# Reading a nanobody interface, swap by swap

This site poses a problem of mixed chemistry: a helix and nearby loops set acidic and basic side chains beside greasy ones, and a binder must cover the latter without stranding the charges. The target is a nucleotidyltransferase domain-containing protein from the Terrabacteria group.

Target: MSATDDILDEVVRRIADQVHPRRVILFGSAARGQQHRDSDFDLLVVMPDGTHRRRTAQYLYAHLGSDRPPVDLVVATETDIELHGDTPGYIYRAALREGKELHAA

Starting nanobody: QVQLVESGGGSVQAGGSLRLSCAASGYTDSISFVAWFRQAPGKGDERVAVIWRRGGSTNYADSVKGRFTISQDNAKNTVYLQMNSLKPEDTALYYCASVTRSYGKLTYDNWGQGTQVTVSS

Predicted structure:
């Protein structure tokens, strides 16, 4: 029996509570239904402009807990998405085109 | 290993209440979260409620929201399901399951044997 949805719901709730993002998007193998039980979750966390991307990622890695699978976080601002969301070769494009939106504020 | 044992099932009239217990033993510190499932006759398994051991965050199936409450006593390694305003359609085998923390576990990997709940009109 898969527990994936229950895990993702909690991870998203923790991200939303900790940093109040505009969007959280699941991408990569998990978004395509291709994850194995030891797979990471790839998450694009879209923050308001003015957010320090690196400090936000560091904060989340420190505060999301160890009682969940590993996550790979990509933190971007709304302007990053506007400028580069459709740029070939950027991770944002793949996330926005193939990802599953788990949170929108 | 984690072992899970349910108790508290029985028969009750519609509108009544029951409290189920899910007692965990073994390597209980490894548990990330516990869920209650139910299997009604002729139906598949339904995840009814979940509680995260750290922080106590909960989630519920729409069919039981407002009527059922999941809770935990981590000192006793026990998770409870308080079931109020019971309906005949709540009749099912109720069982608990856990997910062990670490390394990307994506499945419920420990299962109890279940406790029967029967709700009569």
């Amino acid at each position: 029996m898969s527990a994936t949805d229950d895990i993702l719901d909690e991870v998203v709730r923790r991200i939303a509570d900790q940093v109040h993002p505009r969007r959280v998007i699941l991408f990569g193998s998990a978004a395509r239904g291709q994850q194995h039980r030891d797979s990471d979750f790839d998450l694009l966390v879209v923050m308001p402009d003015g957010t320090h991307r690196r400090r936000t990622a560091q904060y989340l890695y420190a505060h999301l807990g160890s009682d969940r699978p590993p996550v790979d976080l990509v933190v971007a601002t709304e302007t990053d998405i506007e400028l580069h969301g459709d740029t070939p070769g950027y991770i944002y494009r793949a996330a926005l085109r193939e990802g599953k939106e788990l949170h929108a504020a | 290993q984690v072992q899970l044992v349910e108790s508290g099932g029985g028969s009750v009239q519609a509108g009544g209440s029951l409290r189920l217990s899910c007692a965990a033993s073994g390597y209980t510190d490894s548990i990330s979260f516990v869920a209650w499932f139910r299997q009604a006759p002729g139906k598949g398994d339904e995840r009814v409620a979940v509680i995260w051991r750290r922080g106590g965050s909960t989630n519920y199936a729409d069919s039981v929201k407002g009527r059922f409450t999941i809770s935990q006593d981590n000192a006793k390694n026990t998770v409870y399901l308080q079931m109020n305003s019971l309906k005949p359609e709540d009749t099912a085998l109720y069982y608990c399951a856990s997910v062990t923390r670490s390394y990307g576990k994506l499945t419920y990997d420990n299962w109890g044997q279940g406790t029967q709940v029967t709700v009569s009109s």

All structures and binding effects here come from computer prediction, not measurement. Numbering is sequential along each chain, not by an antibody scheme. Every swap is in the binder, and each variant is compared with the parent, the best design so far.

## 1. F33G + L106F + Y108F

Q: What is the predicted effect of F33G + L106F + Y108F on binding?

A: Negative, strongly so, with no reliable pose. In the parent, CDR1's F33 covers target A3, D6 and I7. In CDR3, L106 packs on target R37, F41 and P69, and Y108 hydrogen-bonds to target D6. No single swap can be blamed.

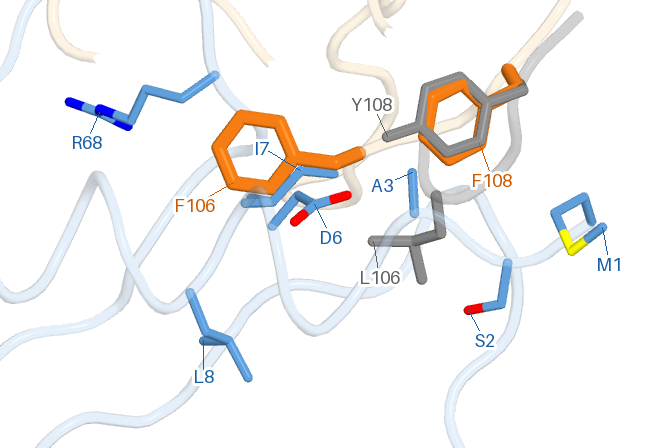
L106F + Y108F on the parent's pose near target M1, A3, D6 and I7, with old side chains gray, new ones orange and target residues blue. Each close-up shows one of several predicted models, with close polar atoms joined by dashes; the discussion ignores those that don't recur across predictions.

## 2. F33W

Q: What would you expect F33W to do to binding strength?

A: Probably weaken it greatly. No convincing complex forms, perhaps because the larger indole cannot fit where F33 meets the target helix.

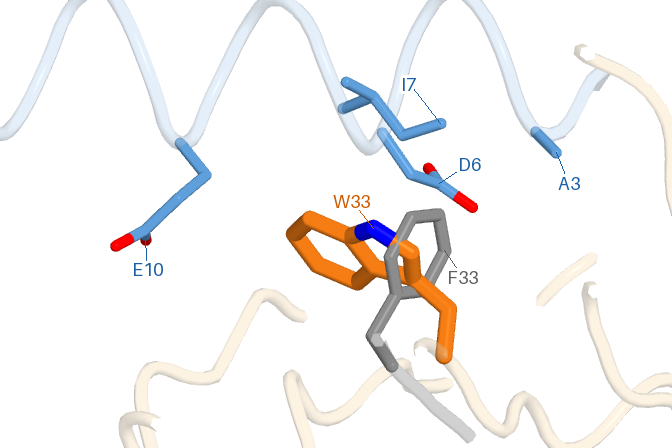
F33W beside target A3, D6, I7 and E10.

## 3. T107E

Q: Is T107E predicted to be enhancing, neutral or detrimental for affinity?

A: Enhancing. In CDR3, T107 only grazes the target's N-terminus, whereas glutamate hydrogen-bonds to the backbone of target M1 and S2, plausibly thanks to its longer reach. This becomes the parent.

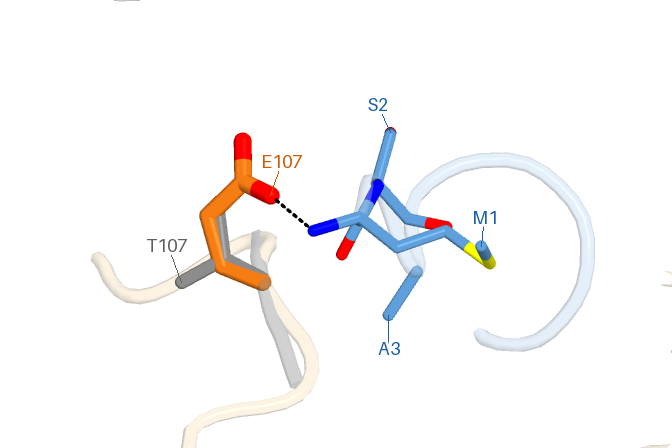
T107E beside target M1, S2 and A3.

## 4. S32K

Q: Does S32K improve predicted binding, or is it a liability?

A: It's a serious liability, leaving no dependable pose. CDR1's S32 hydrogen-bonds to the backbone of target D67. Lysine complements that residue's charge but may be too long to replace the bond.

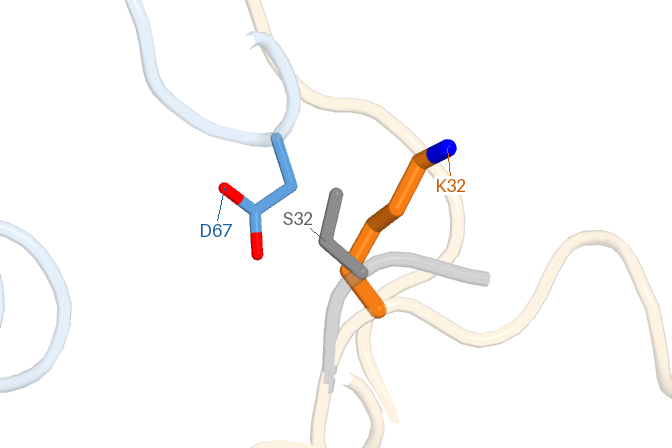
S32K beside target D67.

## 5. L106N

Q: Would ordering L106N give a better binder, as modelled?

A: Yes, a better one. The backbone hydrogen bond to target A3 survives, while packing shifts from target Q35, F41 and P69 to I7 and P69. A large greasy side chain seems unnecessary here. The swap is kept.

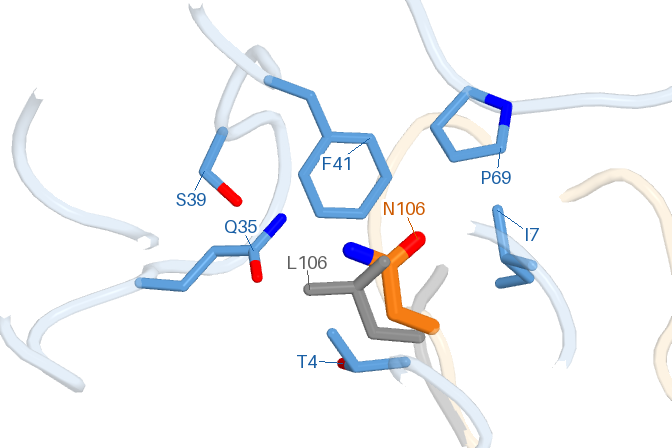
L106N near target I7, Q35, F41 and P69.

## 6. F33L + Y103F + N106S

Q: Suppose F33L + Y103F + N106S were introduced. What would happen to predicted binding?

A: It would likely improve, though the contacts do not explain why. L33 only brushes target D6 and I7, CDR3's F103 loses tyrosine's faint touch on target R37, and S106 retains just the backbone bond to target A3. All three carry forward.

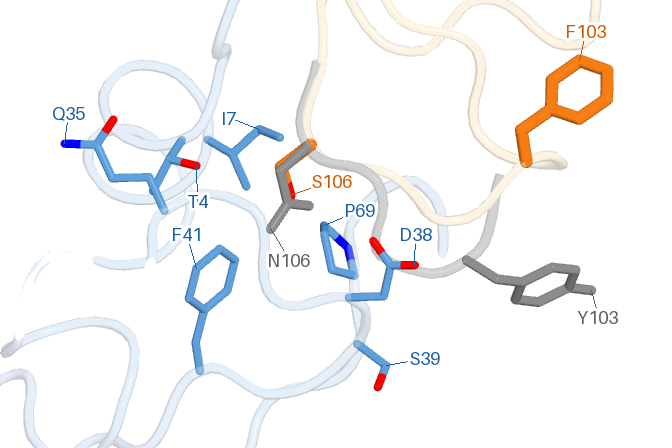
N106S + Y103F near target I7, D38, F41 and P69.

## 7. S57K

Q: How does S57K affect modelled binding?

A: Negatively, and heavily; the pose becomes uncertain. CDR2's S57 hydrogen-bonds to target E10 and R13. A small hydroxyl can serve both charges, whereas lysine may crowd them and repel the arginine.

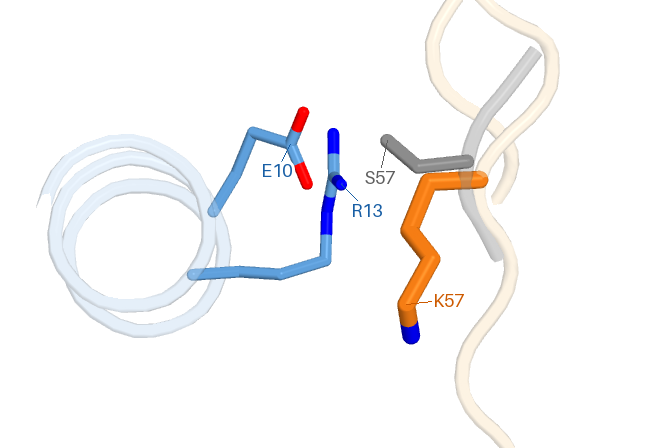
S57K beside target E10 and R13.

## 8. L33F

Q: What do you expect L33F to do to binding, if anything?

A: Probably weaken it. The ring restores packing on target D6 and I7, so the contacts do not account for the drop. L33 stays.

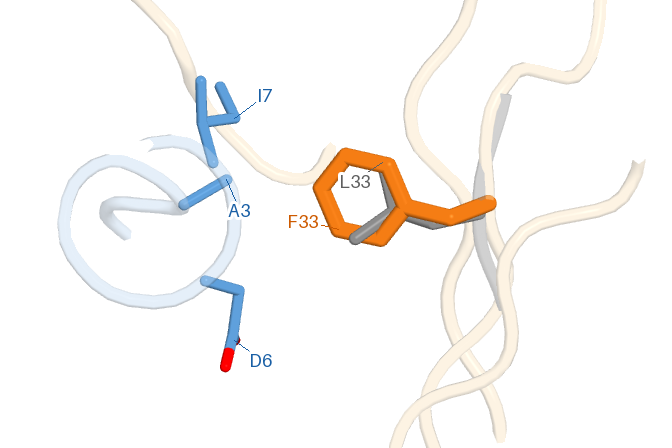
L33F beside target A3, D6 and I7.

## 9. V99Y

Q: Classify V99Y's computed effect on affinity: enhancing, neutral or detrimental?

A: About neutral. CDR3's V99 scarcely reaches target A3, while tyrosine packs on A3, I7 and P69. Binder R101 and Y108 also gain packing on target R68 and M1, respectively. The extra contact brings no clear benefit, and the parent stands.

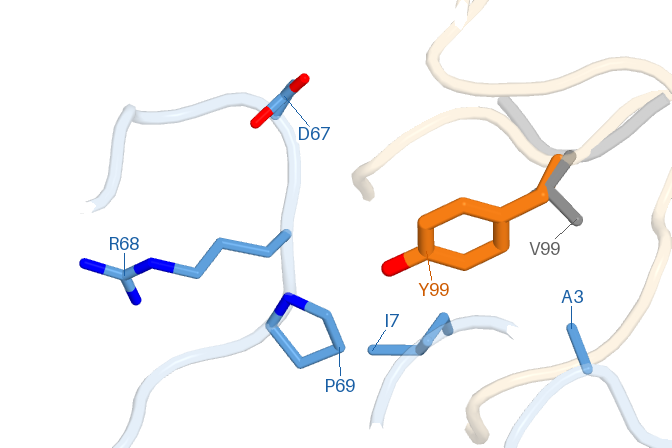
V99Y near target A3, I7, R68 and P69.

## 10. S57P + K105V + Y108F

Q: Is S57P + K105V + Y108F a predicted improvement or a liability?

A: A major liability, with no trustworthy pose. The hydroxyls facing target E10, R13 and D6 disappear. That may matter more than changing CDR3's K105, which hardly meets target D38.

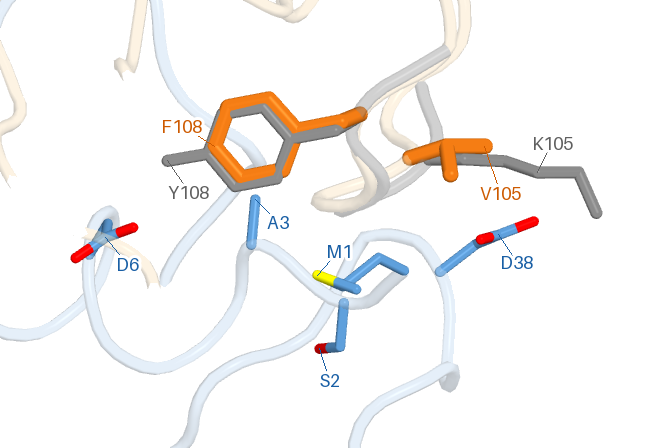
Y108F + K105V on the parent's pose near target M1, D6 and D38.

## 11. Y108I

Q: Would Y108I be expected to give a better binder?

A: No, a far worse one, without a settled pose. Y108 bonds to the backbone of target M1, lies against S2 and A3, and hydrogen-bonds to D6. Isoleucine offers neither its ring nor its hydroxyl.

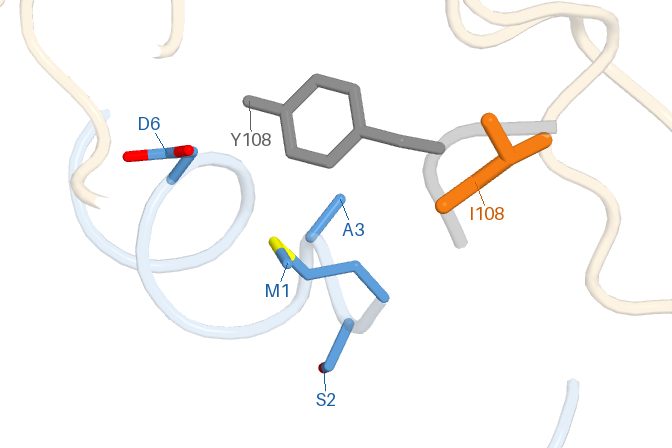
Y108I on the parent's pose near target M1, S2, A3 and D6.

## 12. S57D

Q: Suppose S57D were introduced. What happens to modelled binding?

A: It would probably weaken sharply, with no credible pose. Aspartate could pair with target R13 but would face E10. Since lysine also fares badly, this spot seems to prefer a small, neutral partner.

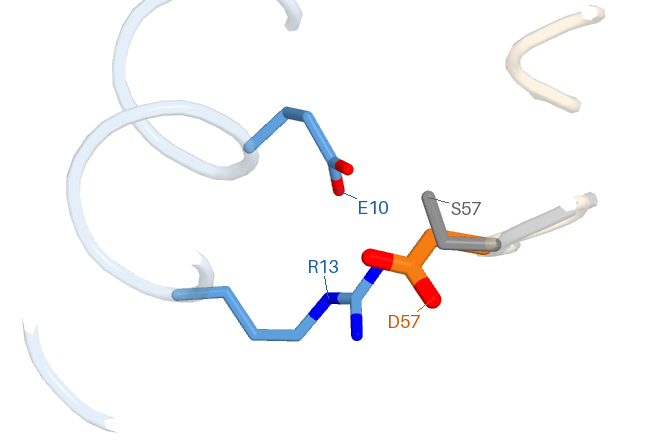
S57D on the parent's pose beside target E10 and R13.

## 13. L33G + K105P + E107R

Q: What is the predicted effect of L33G + K105P + E107R?

A: Negative, by a wide margin; no clear pose emerges. Glycine removes a side chain facing the target helix, proline constrains CDR3, and arginine reverses the charge beside target M1 and S2. Any could contribute.

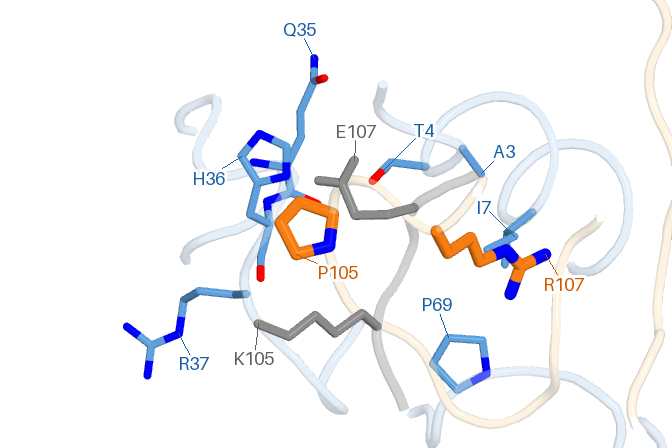
E107R + K105P on the parent's pose near target A3, Q35 and R37.

## 14. S57K + K105F + S106D

Q: How would you expect S57K + K105F + S106D to change binding?

A: It would probably weaken greatly, and the pose is unreliable. S57K does that alone, so little is learned about the new ring and acid in CDR3.

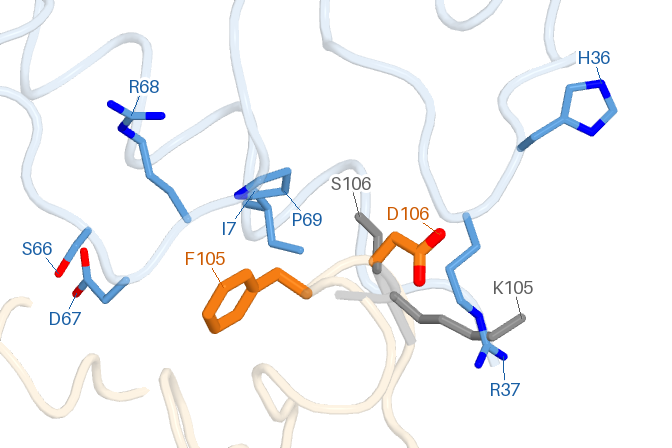
S106D + K105F near target I7, R37, D67 and R68.

## 15. F103Y + S106L + E107G

Q: Is F103Y + S106L + E107G modelled as enhancing, neutral or detrimental?

A: Highly detrimental, with no firm pose. Two swaps restore starting residues, while glycine removes the glutamate bonded to target M1 and S2 and may loosen CDR3. Their shares cannot be separated.

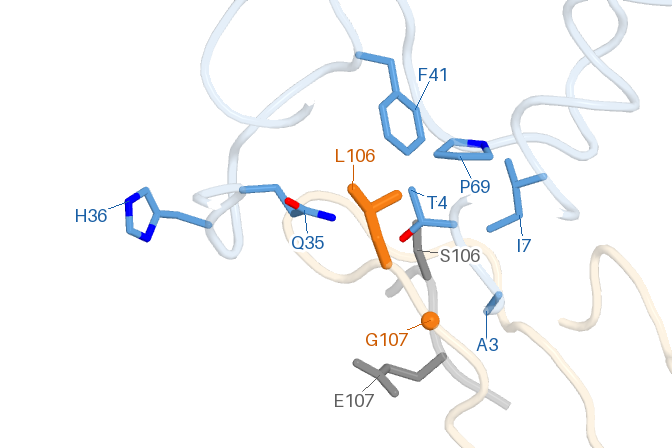
S106L + E107G near target A3, I7, F41 and P69.

## 16. W52K + S57E + R101E

Q: Does W52K + S57E + R101E help predicted binding, or is it a liability?

A: It's a severe liability, and docking becomes uncertain. CDR2 loses the W52 ring covering target I7, E10 and D67. Acids replace S57, near target E10, and CDR3's R101, near target D67, so repulsion may add to the cost.

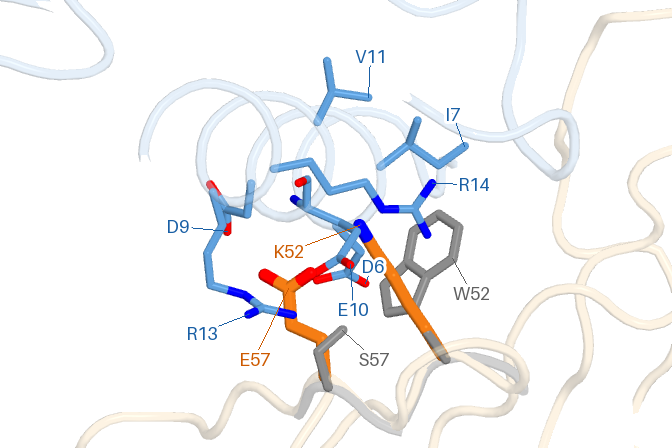
W52K + S57E on the parent's pose near target I7, E10, R13 and R14.

## 17. Y108F

Q: Would ordering Y108F give a better binder, by prediction?

A: No, a much worse one, lacking a dependable pose. Only the hydroxyl is removed, which points to its bond with target D6 as an anchor. This loss could also explain variants 1 and 10.

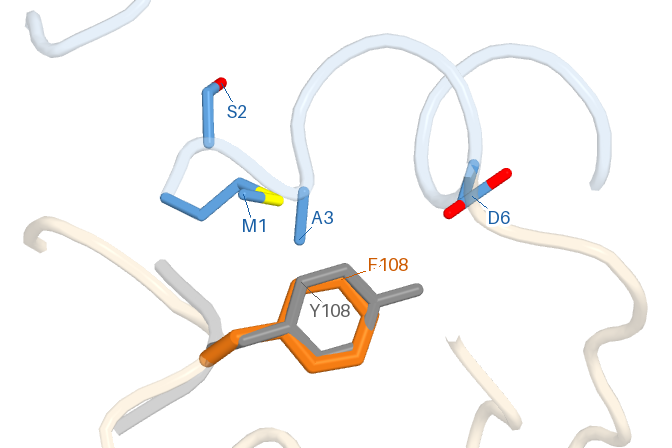
Y108F on the parent's pose near target M1, S2, A3 and D6.

## 18. L33F + V99Y + S106N

Q: Suppose L33F + V99Y + S106N were introduced. What happens to predicted binding?

A: It would likely improve. F33 packs on target A3, D6 and I7, Y99 on I7 and P69, and N106 on I7 and F41. Binder W52 also reaches target R14, and E107 packs on target M1. Alone, L33F hurts and V99Y is neutral, so the three may cooperate around target I7, though S106N is never tested separately. All are kept.

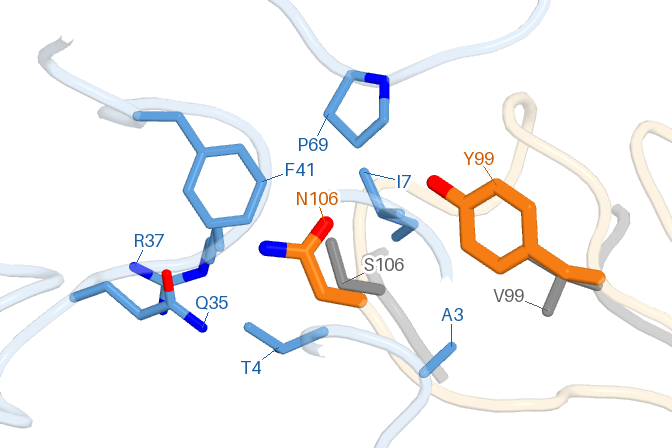
S106N + V99Y near target A3, I7, F41 and P69.

## What this target wants

Variant 18 is the best overall, carrying V99Y + Y103F + L106N + T107E relative to the start. Its predicted binding is far better, and its modelled interface is confident.

Final nanobody: QVQLVESGGGSVQAGGSLRLSCAASGYTDSISFVAWFRQAPGKGDERVAVIWRRGGSTNYADSVKGRFTISQDNAKNTVYLQMNSLKPEDTALYYCASYTRSFGKNEYDNWGQGTQVTVSS

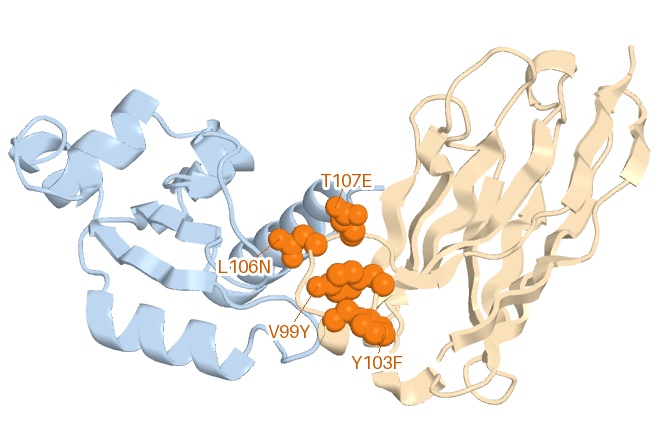
The final complex, with the target pale blue, the binder pale orange and side chains that differ from the start as orange spheres.

The predictions favor small hydroxyl side chains at binder positions 32 and 57, facing target D67 and E10, and tyrosine at 108 for target D6. They prefer glutamate to threonine at 107, beside the target's N-terminus, and asparagine to leucine at 106, whose backbone bonds to target A3. Binder F33, W52, Y99 and N106 together surround target I7, although the preference between phenylalanine and leucine at 33 depends on the other residues present.

Binder R47 forms a salt bridge with target D6, N59 bonds to target D9, and framework F37, D45 and W111 cover target M1, but none of these is varied.

The predictions argue against charge at binder position 57, lysine at 32, tryptophan at 33 and losing the hydroxyl at 108. Added packing alone does not guarantee better modelled binding.